# A minibinder against a polyketide cyclase

The binder covers two loops and a neighbouring helix on a polyketide cyclase from unclassified Candidatus Omnitrophota. This surface mixes hydrophobic side chains, positive charges and exposed backbone. The binder has 80 residues and meets it with three helices. All structures and binding outcomes here are computed, not measured.

Target sequence: MSNHYHFVTRWRMEGEAAVVYDLLTDPLHYERWWRGPMLKVQELKAPDERGLNQTVCFQMKGGRLPYSLKWESRCIELNKPYYFVSEVNGDFFGKGAWTFKQDGPWVDITFDWDVRVQKPAIRYFSFLLRLFFVANHNWVMRTWQESLHRELIKISRTGS

Starting design: DAFEDWRGELTALYKNNPRARRRFLSAVKADLRPVSRMVRKARRRLRRSGSPADADDLETLLNIQEFLEKIIAFLEELDQ

Predicted starting complex, target first:
């Protein structure tokens, strides 16, 4: 499908999986440490006692694309600190999955973003506009990685 | 401005490579035509509906149109 995208991003950095899990699964506080594109976050439904069904509306603007993206994310599965899975709907439709694996002082982080683009204006992109879209995704992921790494260093220093 | 974020990369790729520049410029111009048609259709839909969804669709398409126009203008400037 021309509107289907499956991105798998892998990061490796020094830190603890539980700390990384908490930072990435608490999107209401991303603005404290996030240095990527403008991201607006609104909780639509609080998590239940297991942490499931938390529903959050994201709006991302100011990346390397001339338009904004808005979607809702609902937590459908989790096992702290190993993985967190959300179902998404809106300008994206599909799933996002975080996986965390501790390897000595290092944490291996995988983000699996498997979605269709549903925004009408960008749903049927030409080859060229798809290239800009893919480049933007990679840029967003790189800025996210850099921001997370900086925050982990900061936490390490204050926790010692 | 999305275009300004790309200016450096476009310069690096196309300032000293006129064959690649001309091919890319042609591709961008080819994409601008259907985007411009979609803008006209979206404008008509918004006039009929007045809905927030149609306003968002038009705004998105206008931003894409402007983005492509800025790329074209920049690449044509490099030809001089």
């Amino acid at each position: 499908m021309s509107n289907h995208y499956h991105f798998v991003t892998r990061w490796r950095m020094e830190g603890e999986a539980a700390v990384v899990y908490d930072l990435l699964t608490d999107p209401l506080h991303y603005e404290r440490w996030w240095r990527g594109p403008m991201l607006k976050v609104q909780e639509l439904k609080a998590p239940d006692e297991r942490g499931l069904n938390q529903t959050v509306c994201f709006q991302m603007k100011g990346g390397r694309l001339p338009y904004s993206l808005k979607w809702e994310s609902r937590c459908i599965e989790l096992n702290k600190p190993y993985y967190f899975v959300s179902e998404v709907n809106g300008d994206f439709f599909g799933k996002g999955a975080w996986t965390f694996k501790q390897d000595g002082p290092w944490v291996d982080i995988t983000f699996d973003w498997d979605v269709r683009v549903q925004k009408p204006a960008i749903r049927y992109f030409s080859f060229l506009l798809r290239l800009f879209f893919v480049a933007n995704h990679n840029w967003v992921m790189r800025t996210w990685q850099e921001s997370l790494h900086r925050e982990l260093i900061k936490i390490s220093r204050t926790g010692s | 401005d999305a275009f300004e974020d790309w200016r450096g990369e476009l310069t690096a790729l196309y300032k000293n490579n006129p064959r690649a520049r001309r091919r890319f410029l042609s591709a961008v111009k080819a994409d601008l035509r259907p985007v411009s048609r979609m803008v006209r259709k979206a404008r008509r839909r918004l006039r009929r509906s007045g809905s927030p969804a149609d306003a968002d669709d038009l705004e998105t398409l206008l931003n894409i149109q402007e983005f492509l126009e800025k790329i074209i203008a920049f690449l044509e400037e490099l030809d001089q």

Each mutant is made from the working design, the best so far, and compared with it. Replacements always belong to the binder.

## 1. V28A and M38R

In binder helix 2, Val28 rests against target Leu128, while Met38 has no lasting contact. Introducing V28A and M38R increases predicted affinity, and both enter the working design.

Arg38 reaches target Tyr124, and Ala28 only grazes Leu128. Binder Phe24 gains target Phe132, while binder Asp31 packs against Ser126 and hydrogen-bonds to the Leu128 backbone. The smaller alanine may let the helix settle closer, though either replacement could be responsible.

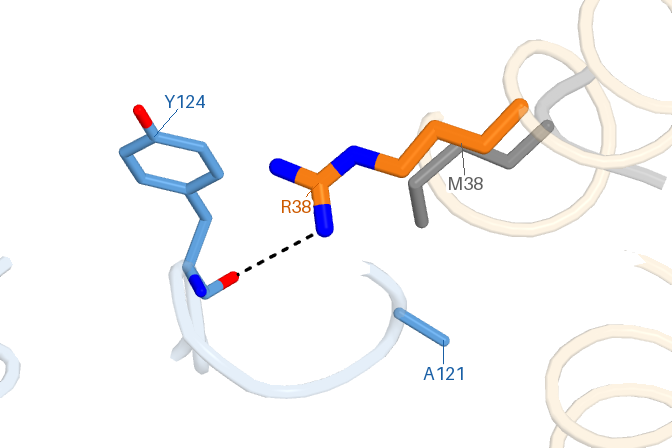
M38R near target Ala121 and Tyr124, with the old side chain gray, the new one orange and target residues blue. In every panel, a dashed line is a polar contact in that particular model; the description keeps to bonds found in a majority of the models.

## 2. F67Y and I71K

In binder helix 3, Phe67 and Ile71 both meet target Phe132, and Phe67 also covers Pro66. The change is F67Y with I71K, and the predicted hold is far looser.

No reliable bound arrangement emerges. Burying a hydroxyl and a charge in this hydrophobic patch probably costs too much hydration.

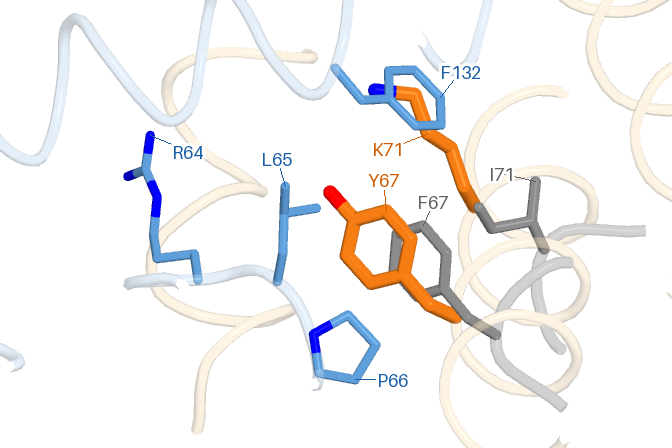
F67Y and I71K with target Arg64, Leu65, Pro66 and Phe132.

## 3. W6Y, F24L, A27I and F67Y

Binder Trp6 hydrogen-bonds to the target's Arg64 backbone and lies against Arg64, Phe132 and Ala135. Binder Phe24 and Phe67 also meet Phe132, while Ala27 skims target Leu128. Engineered into the working design, these replacements greatly loosen modelled binding.

Tyr6 loses the hydrogen bond and Ala135, Leu24 loses Phe132, and contacts elsewhere lapse. Ile27 gains packing with target Phe127 and Leu128, and Tyr67 bonds to the Arg64 backbone, apparently without compensating. Losing the broad indole ring may matter, but its effect is not isolated.

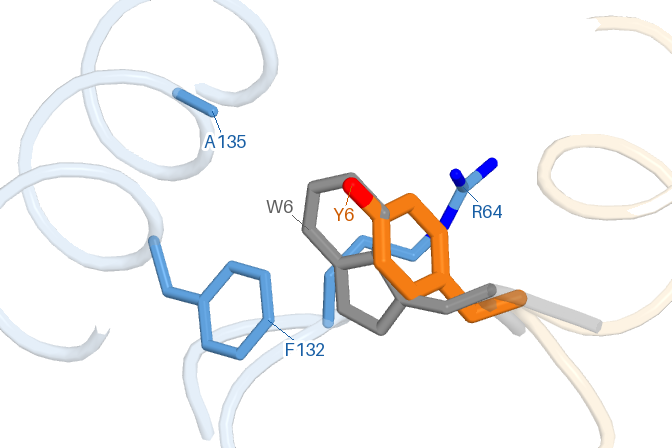
W6Y with target Arg64, Phe132 and Ala135.

## 4. D31K, D56W, D57K and F67V

Binder Asp31 hydrogen-bonds to target Ser126 and the backbone of Leu128 and Leu129. Binder Asp56 pairs with target Lys119, Asp57 bonds to the target's Ala121 backbone, and Phe67 covers target Pro66 and Phe132. Introducing these replacements sharply decreases predicted affinity.

The mutant cannot be placed with confidence. Lysine cannot accept hydrogen bonds as aspartate does, and valine fills less space than phenylalanine, so polar and hydrophobic contacts probably both suffer.

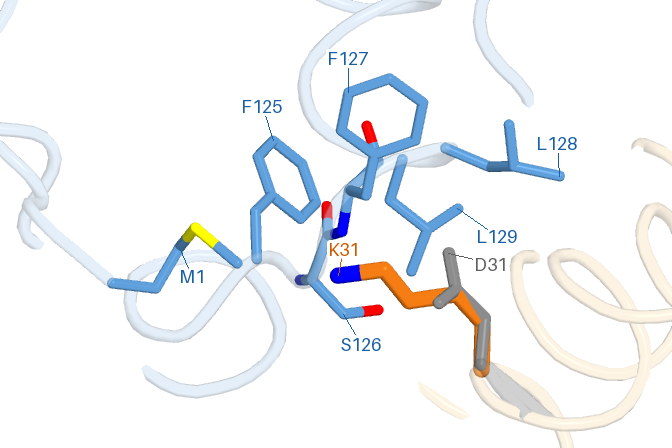
D31K, laid onto the earlier design's pose, with target Met1 and Phe125 through Leu129.

## 5. A2G, E9R, D31I and D56N

Binder Ala2 touches target Leu65 and Pro66. Binder Glu9 and Asp56 form salt bridges with target Arg64 and Lys119, and Asp31 bonds around target Ser126. With all four replaced, the expected hold is much looser.

The binding geometry is uncertain. Removing three carboxylates, and setting a positive charge opposite Arg64, plausibly spoils the polar match.

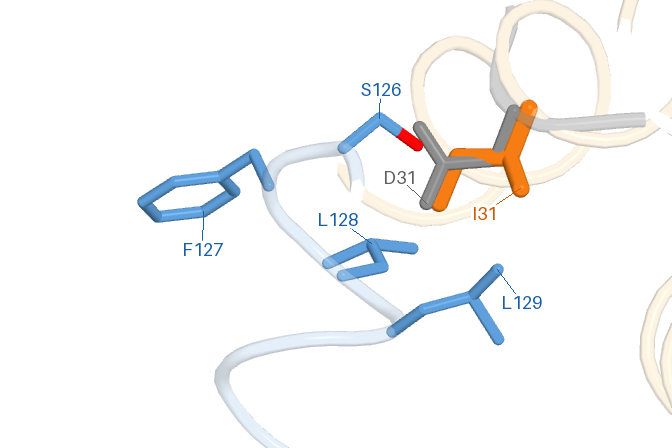
D31I with target Ser126, Phe127, Leu128 and Leu129.

## 6. F24R and N63Y

Binder Phe24 sits against target Leu128 and Phe132, while binder Asn63 touches target Pro66 and bonds to its backbone. Built into the working design, F24R and N63Y severely weaken computed binding.

No dependable complex results. Arginine may be poorly accommodated among hydrophobic residues, or tyrosine may crowd Pro66.

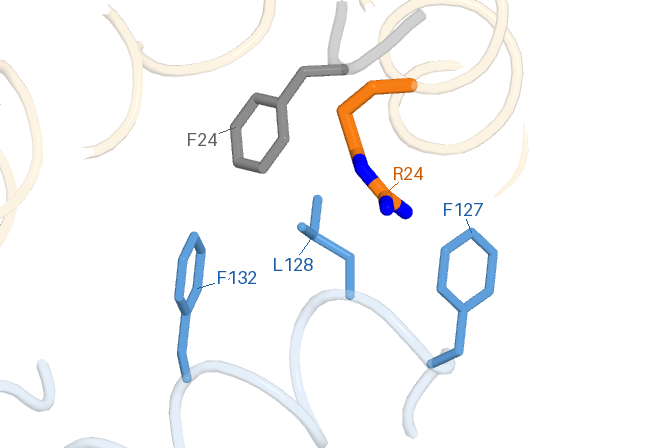
F24R with target Phe127, Leu128 and Phe132.

## 7. A2D

Ala2, at the start of binder helix 1, fits against target Leu65 and Pro66. Introducing A2D decreases predicted affinity.

Asp2 merely brushes the target loop from Gly62 to Leu65. A carboxylate, which prefers water, seems a poor substitute for a methyl group at this nonpolar spot.

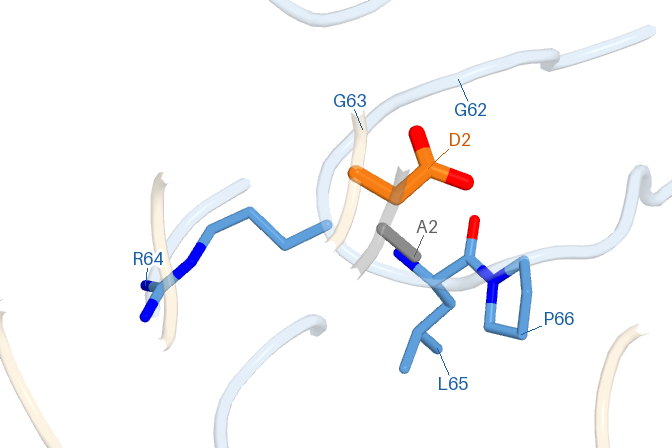
A2D with target Gly62 through Pro66.

## 8. F24Q, A27P, D57N and F67A

Binder Phe24 and Phe67 share target Phe132, Ala27 lies near target Leu128, and Asp57 bonds to the target's Ala121 backbone. The predicted effect of changing all four is a far looser hold.

The new contacts cannot be assigned reliably. Two aromatic rings are gone and proline may disrupt helix 2, either of which could explain the loss.

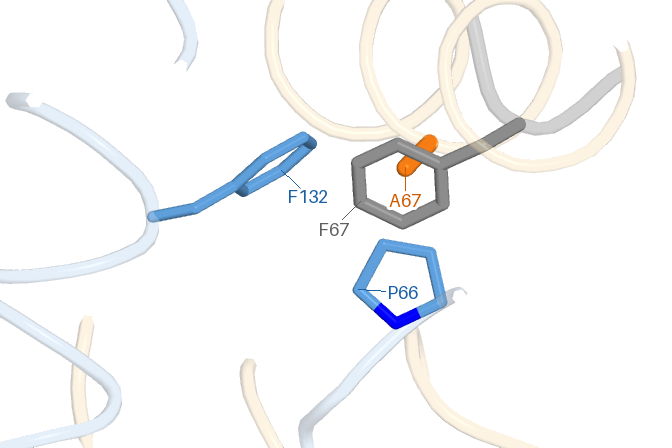
F67A with target Pro66 and Phe132.

## 9. A27V and L61D

Binder Ala27 grazes target Leu128, and binder Leu61 rests on target Ala121. In the working design, A27V and L61D greatly loosen modelled binding.

Val27 makes only glancing contacts, and Asp61 hardly reaches Ala121. Binder Asp31 and Asp57 lose their bonds to the backbone of target Leu129 and Ala121, respectively. Asp61 may both forfeit packing and repel nearby Asp57, although Val27 could contribute.

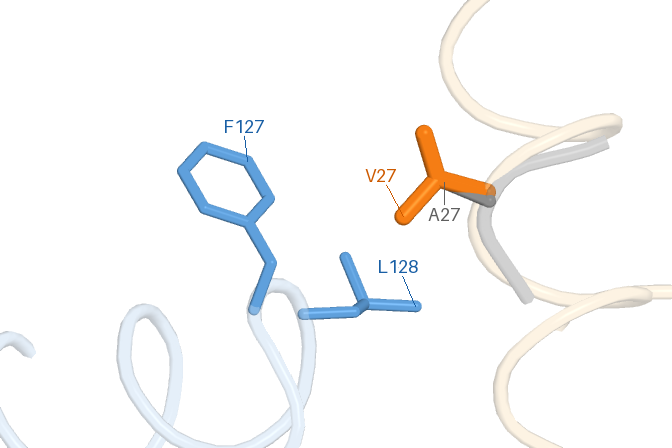
A27V with target Phe127 and Leu128.

## 10. D5G

Asp5 in binder helix 1 hydrogen-bonds through its backbone to target Arg64. Introducing D5G increases predicted affinity, and the replacement is carried forward.

Gly5 keeps that bond, which needs no side chain. The contacts do not explain the gain.

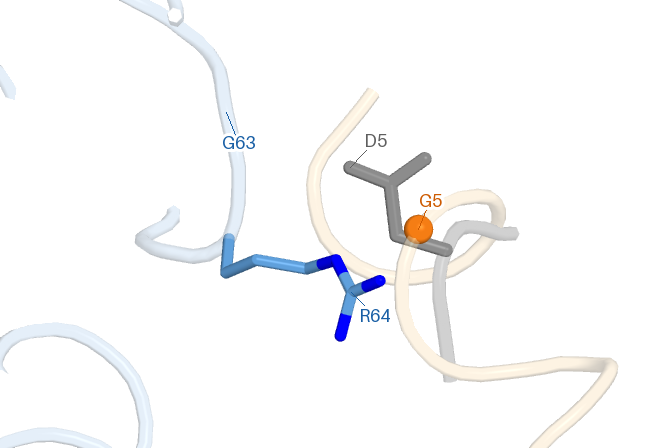
D5G with target Gly63 and Arg64.

## 11. A27K

Binder Ala27 now leans on target Leu128. The change is A27K, and the computed hold is about the same, so alanine stays.

Lys27 contacts target Phe127 and Leu128, probably through its hydrocarbon stem, while binder Asp31 loses its bond to the Leu129 backbone. These effects may cancel, or both may be minor.

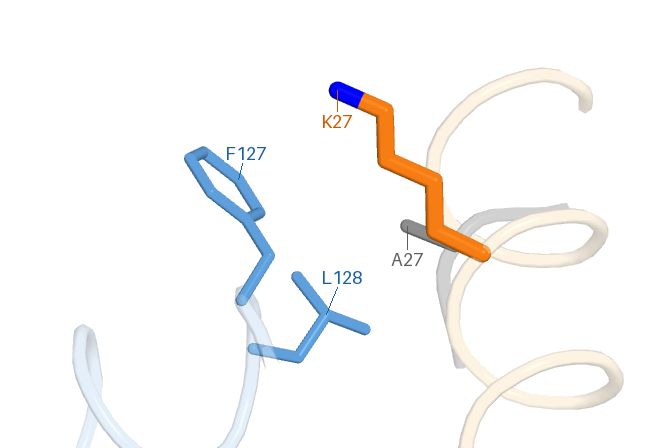
A27K with target Phe127 and Leu128.

## 12. F24I

Binder Phe24 spans target Leu128 and Phe132. Engineered into the working design, F24I roughly preserves predicted binding and is not adopted.

Ile24 retains only Leu128. A nonaromatic hydrophobic side chain therefore seems sufficient here.

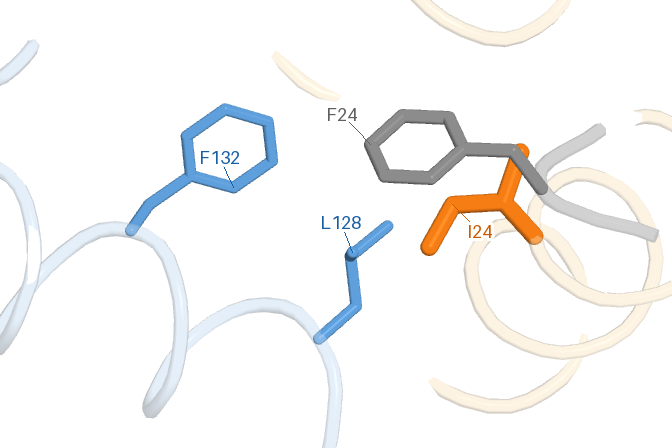
F24I with target Leu128 and Phe132.

## 13. A28K, D31E, D57K and L68I

Binder Ala28 skims target Leu128, and binder Leu68 meets Leu129. Binder Asp31 and Asp57 hydrogen-bond around target Ser126 and Ala121, respectively. Introducing these replacements decreases expected affinity by a large margin.

Lys28 reaches target Phe132, but Glu31 and Lys57 lack the aspartates' hydrogen bonds, and Ile68 loses steady contact. Binder Arg38, bonded in the working design to the backbone of target Pro120 and Ala121, shifts to Tyr124. New packing apparently cannot repay the lost polar network.

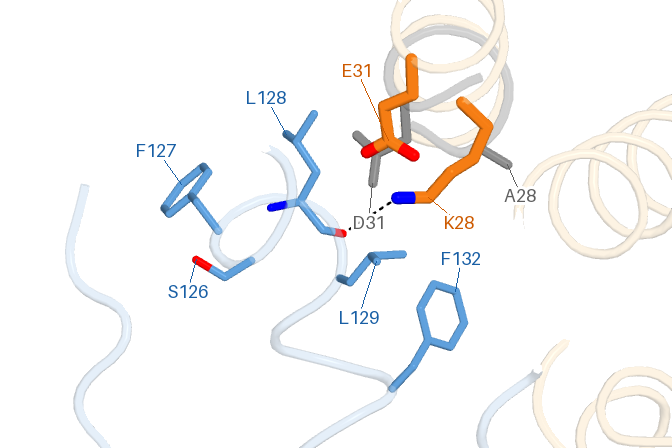
D31E and A28K with target Ser126 through Leu129 and Phe132.

## 14. G8P, E9D, Y14F and A27K

Binder Gly8 and Tyr14 have no persistent target contact, Glu9 pairs with target Arg64, and Ala27 touches target Leu128. With these four changes, the predicted hold is tighter, and all join the working design.

Asp9 keeps the salt bridge, Lys27 adds target Phe127, and Pro8 and Phe14 remain unengaged. Since A27K alone is neutral, the gain probably involves the other replacements, perhaps through a reshaped helix 1.

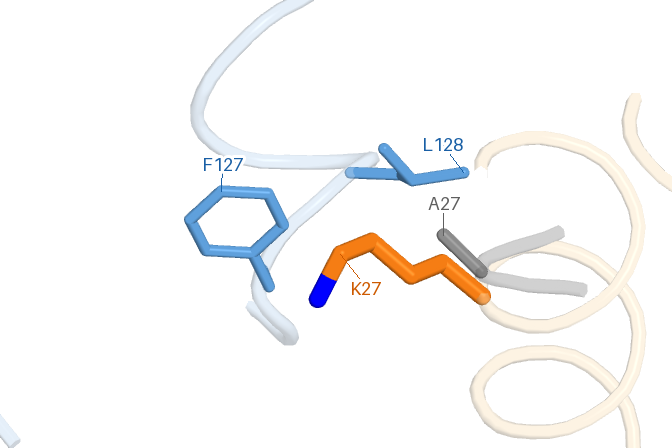
A27K beside target Phe127 and Leu128.

## 15. N63G

Binder Asn63 lies against target Pro66 and hydrogen-bonds to its backbone. Built into the working design, N63G leaves modelled binding about level, so asparagine stays.

Gly63 scarcely meets Pro66, and binder Lys27 and Asp31 lose packing contacts. The asparagine's hydrogen bond seems to offer little net benefit, perhaps because water can substitute.

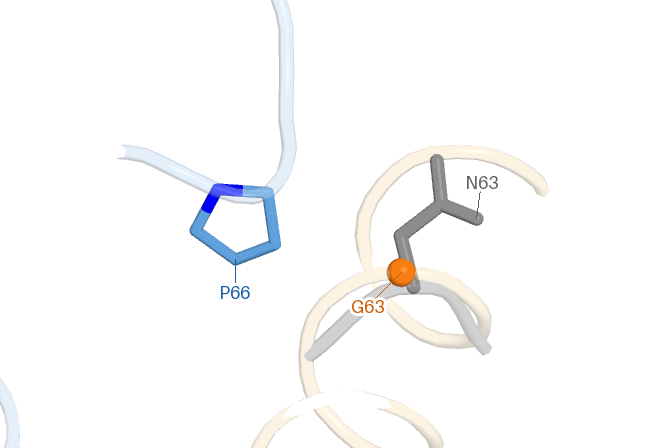
N63G with target Pro66.

## 16. T60L

Thr60 in binder helix 3 nestles among target Tyr67, Lys119 and Ala121. Introducing T60L decreases predicted affinity.

Leu60 keeps Tyr67 and Ala121 but loses Lys119, whose salt bridge with binder Asp56 also disappears. Binder Arg38 loses its bond to target Pro120. The larger leucine may displace this loop, outweighing packing gained elsewhere.

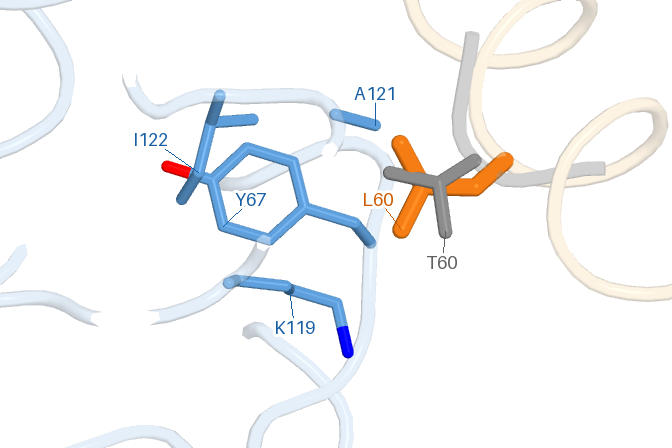
T60L with target Tyr67, Lys119, Ala121 and Ile122.

## What the target wants from a binder

The best design carries D5G, G8P, E9D, Y14F, A27K, V28A and M38R, and is predicted to bind far better than the start.

Final design: DAFEGWRPDLTALFKNNPRARRRFLSKAKADLRPVSRRVRKARRRLRRSGSPADADDLETLLNIQEFLEKIIAFLEELDQ

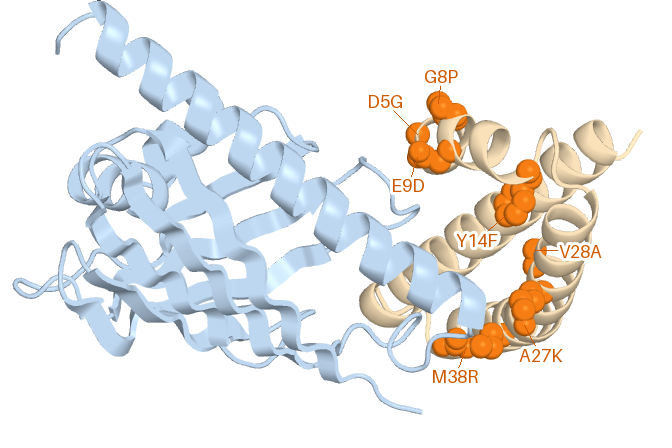
The final complex, with the target pale blue, the binder pale orange and side chains that differ from the start as orange spheres.

The predictions favor a hydrophobic centre, with binder Trp6, Phe24, Phe67 and Ile71 around target Phe132, and binder Ile64 and Leu68 against Leu129. They also favor compact side chains at two binder positions: alanine over aspartate at 2, and threonine over leucine at 60. Glycine is preferred to aspartate at 5, while Ile24, Lys27 and Gly63 are each tolerated.

Around that centre, the favored binder offers carboxylates: Asp9 for target Arg64, Asp56 for Lys119, Asp31 for Ser126 and nearby backbone, and Asp57 for the Ala121 backbone. Binder Arg38 adds hydrogen bonds to the backbone of target Pro120 and Ala121.

The predictions argue against removing those carboxylates, putting charge at binder positions 24, 61 or 71, or replacing Trp6, Asp31 or Phe67. These warnings come from combined replacements, so the cost at any single position remains an inference.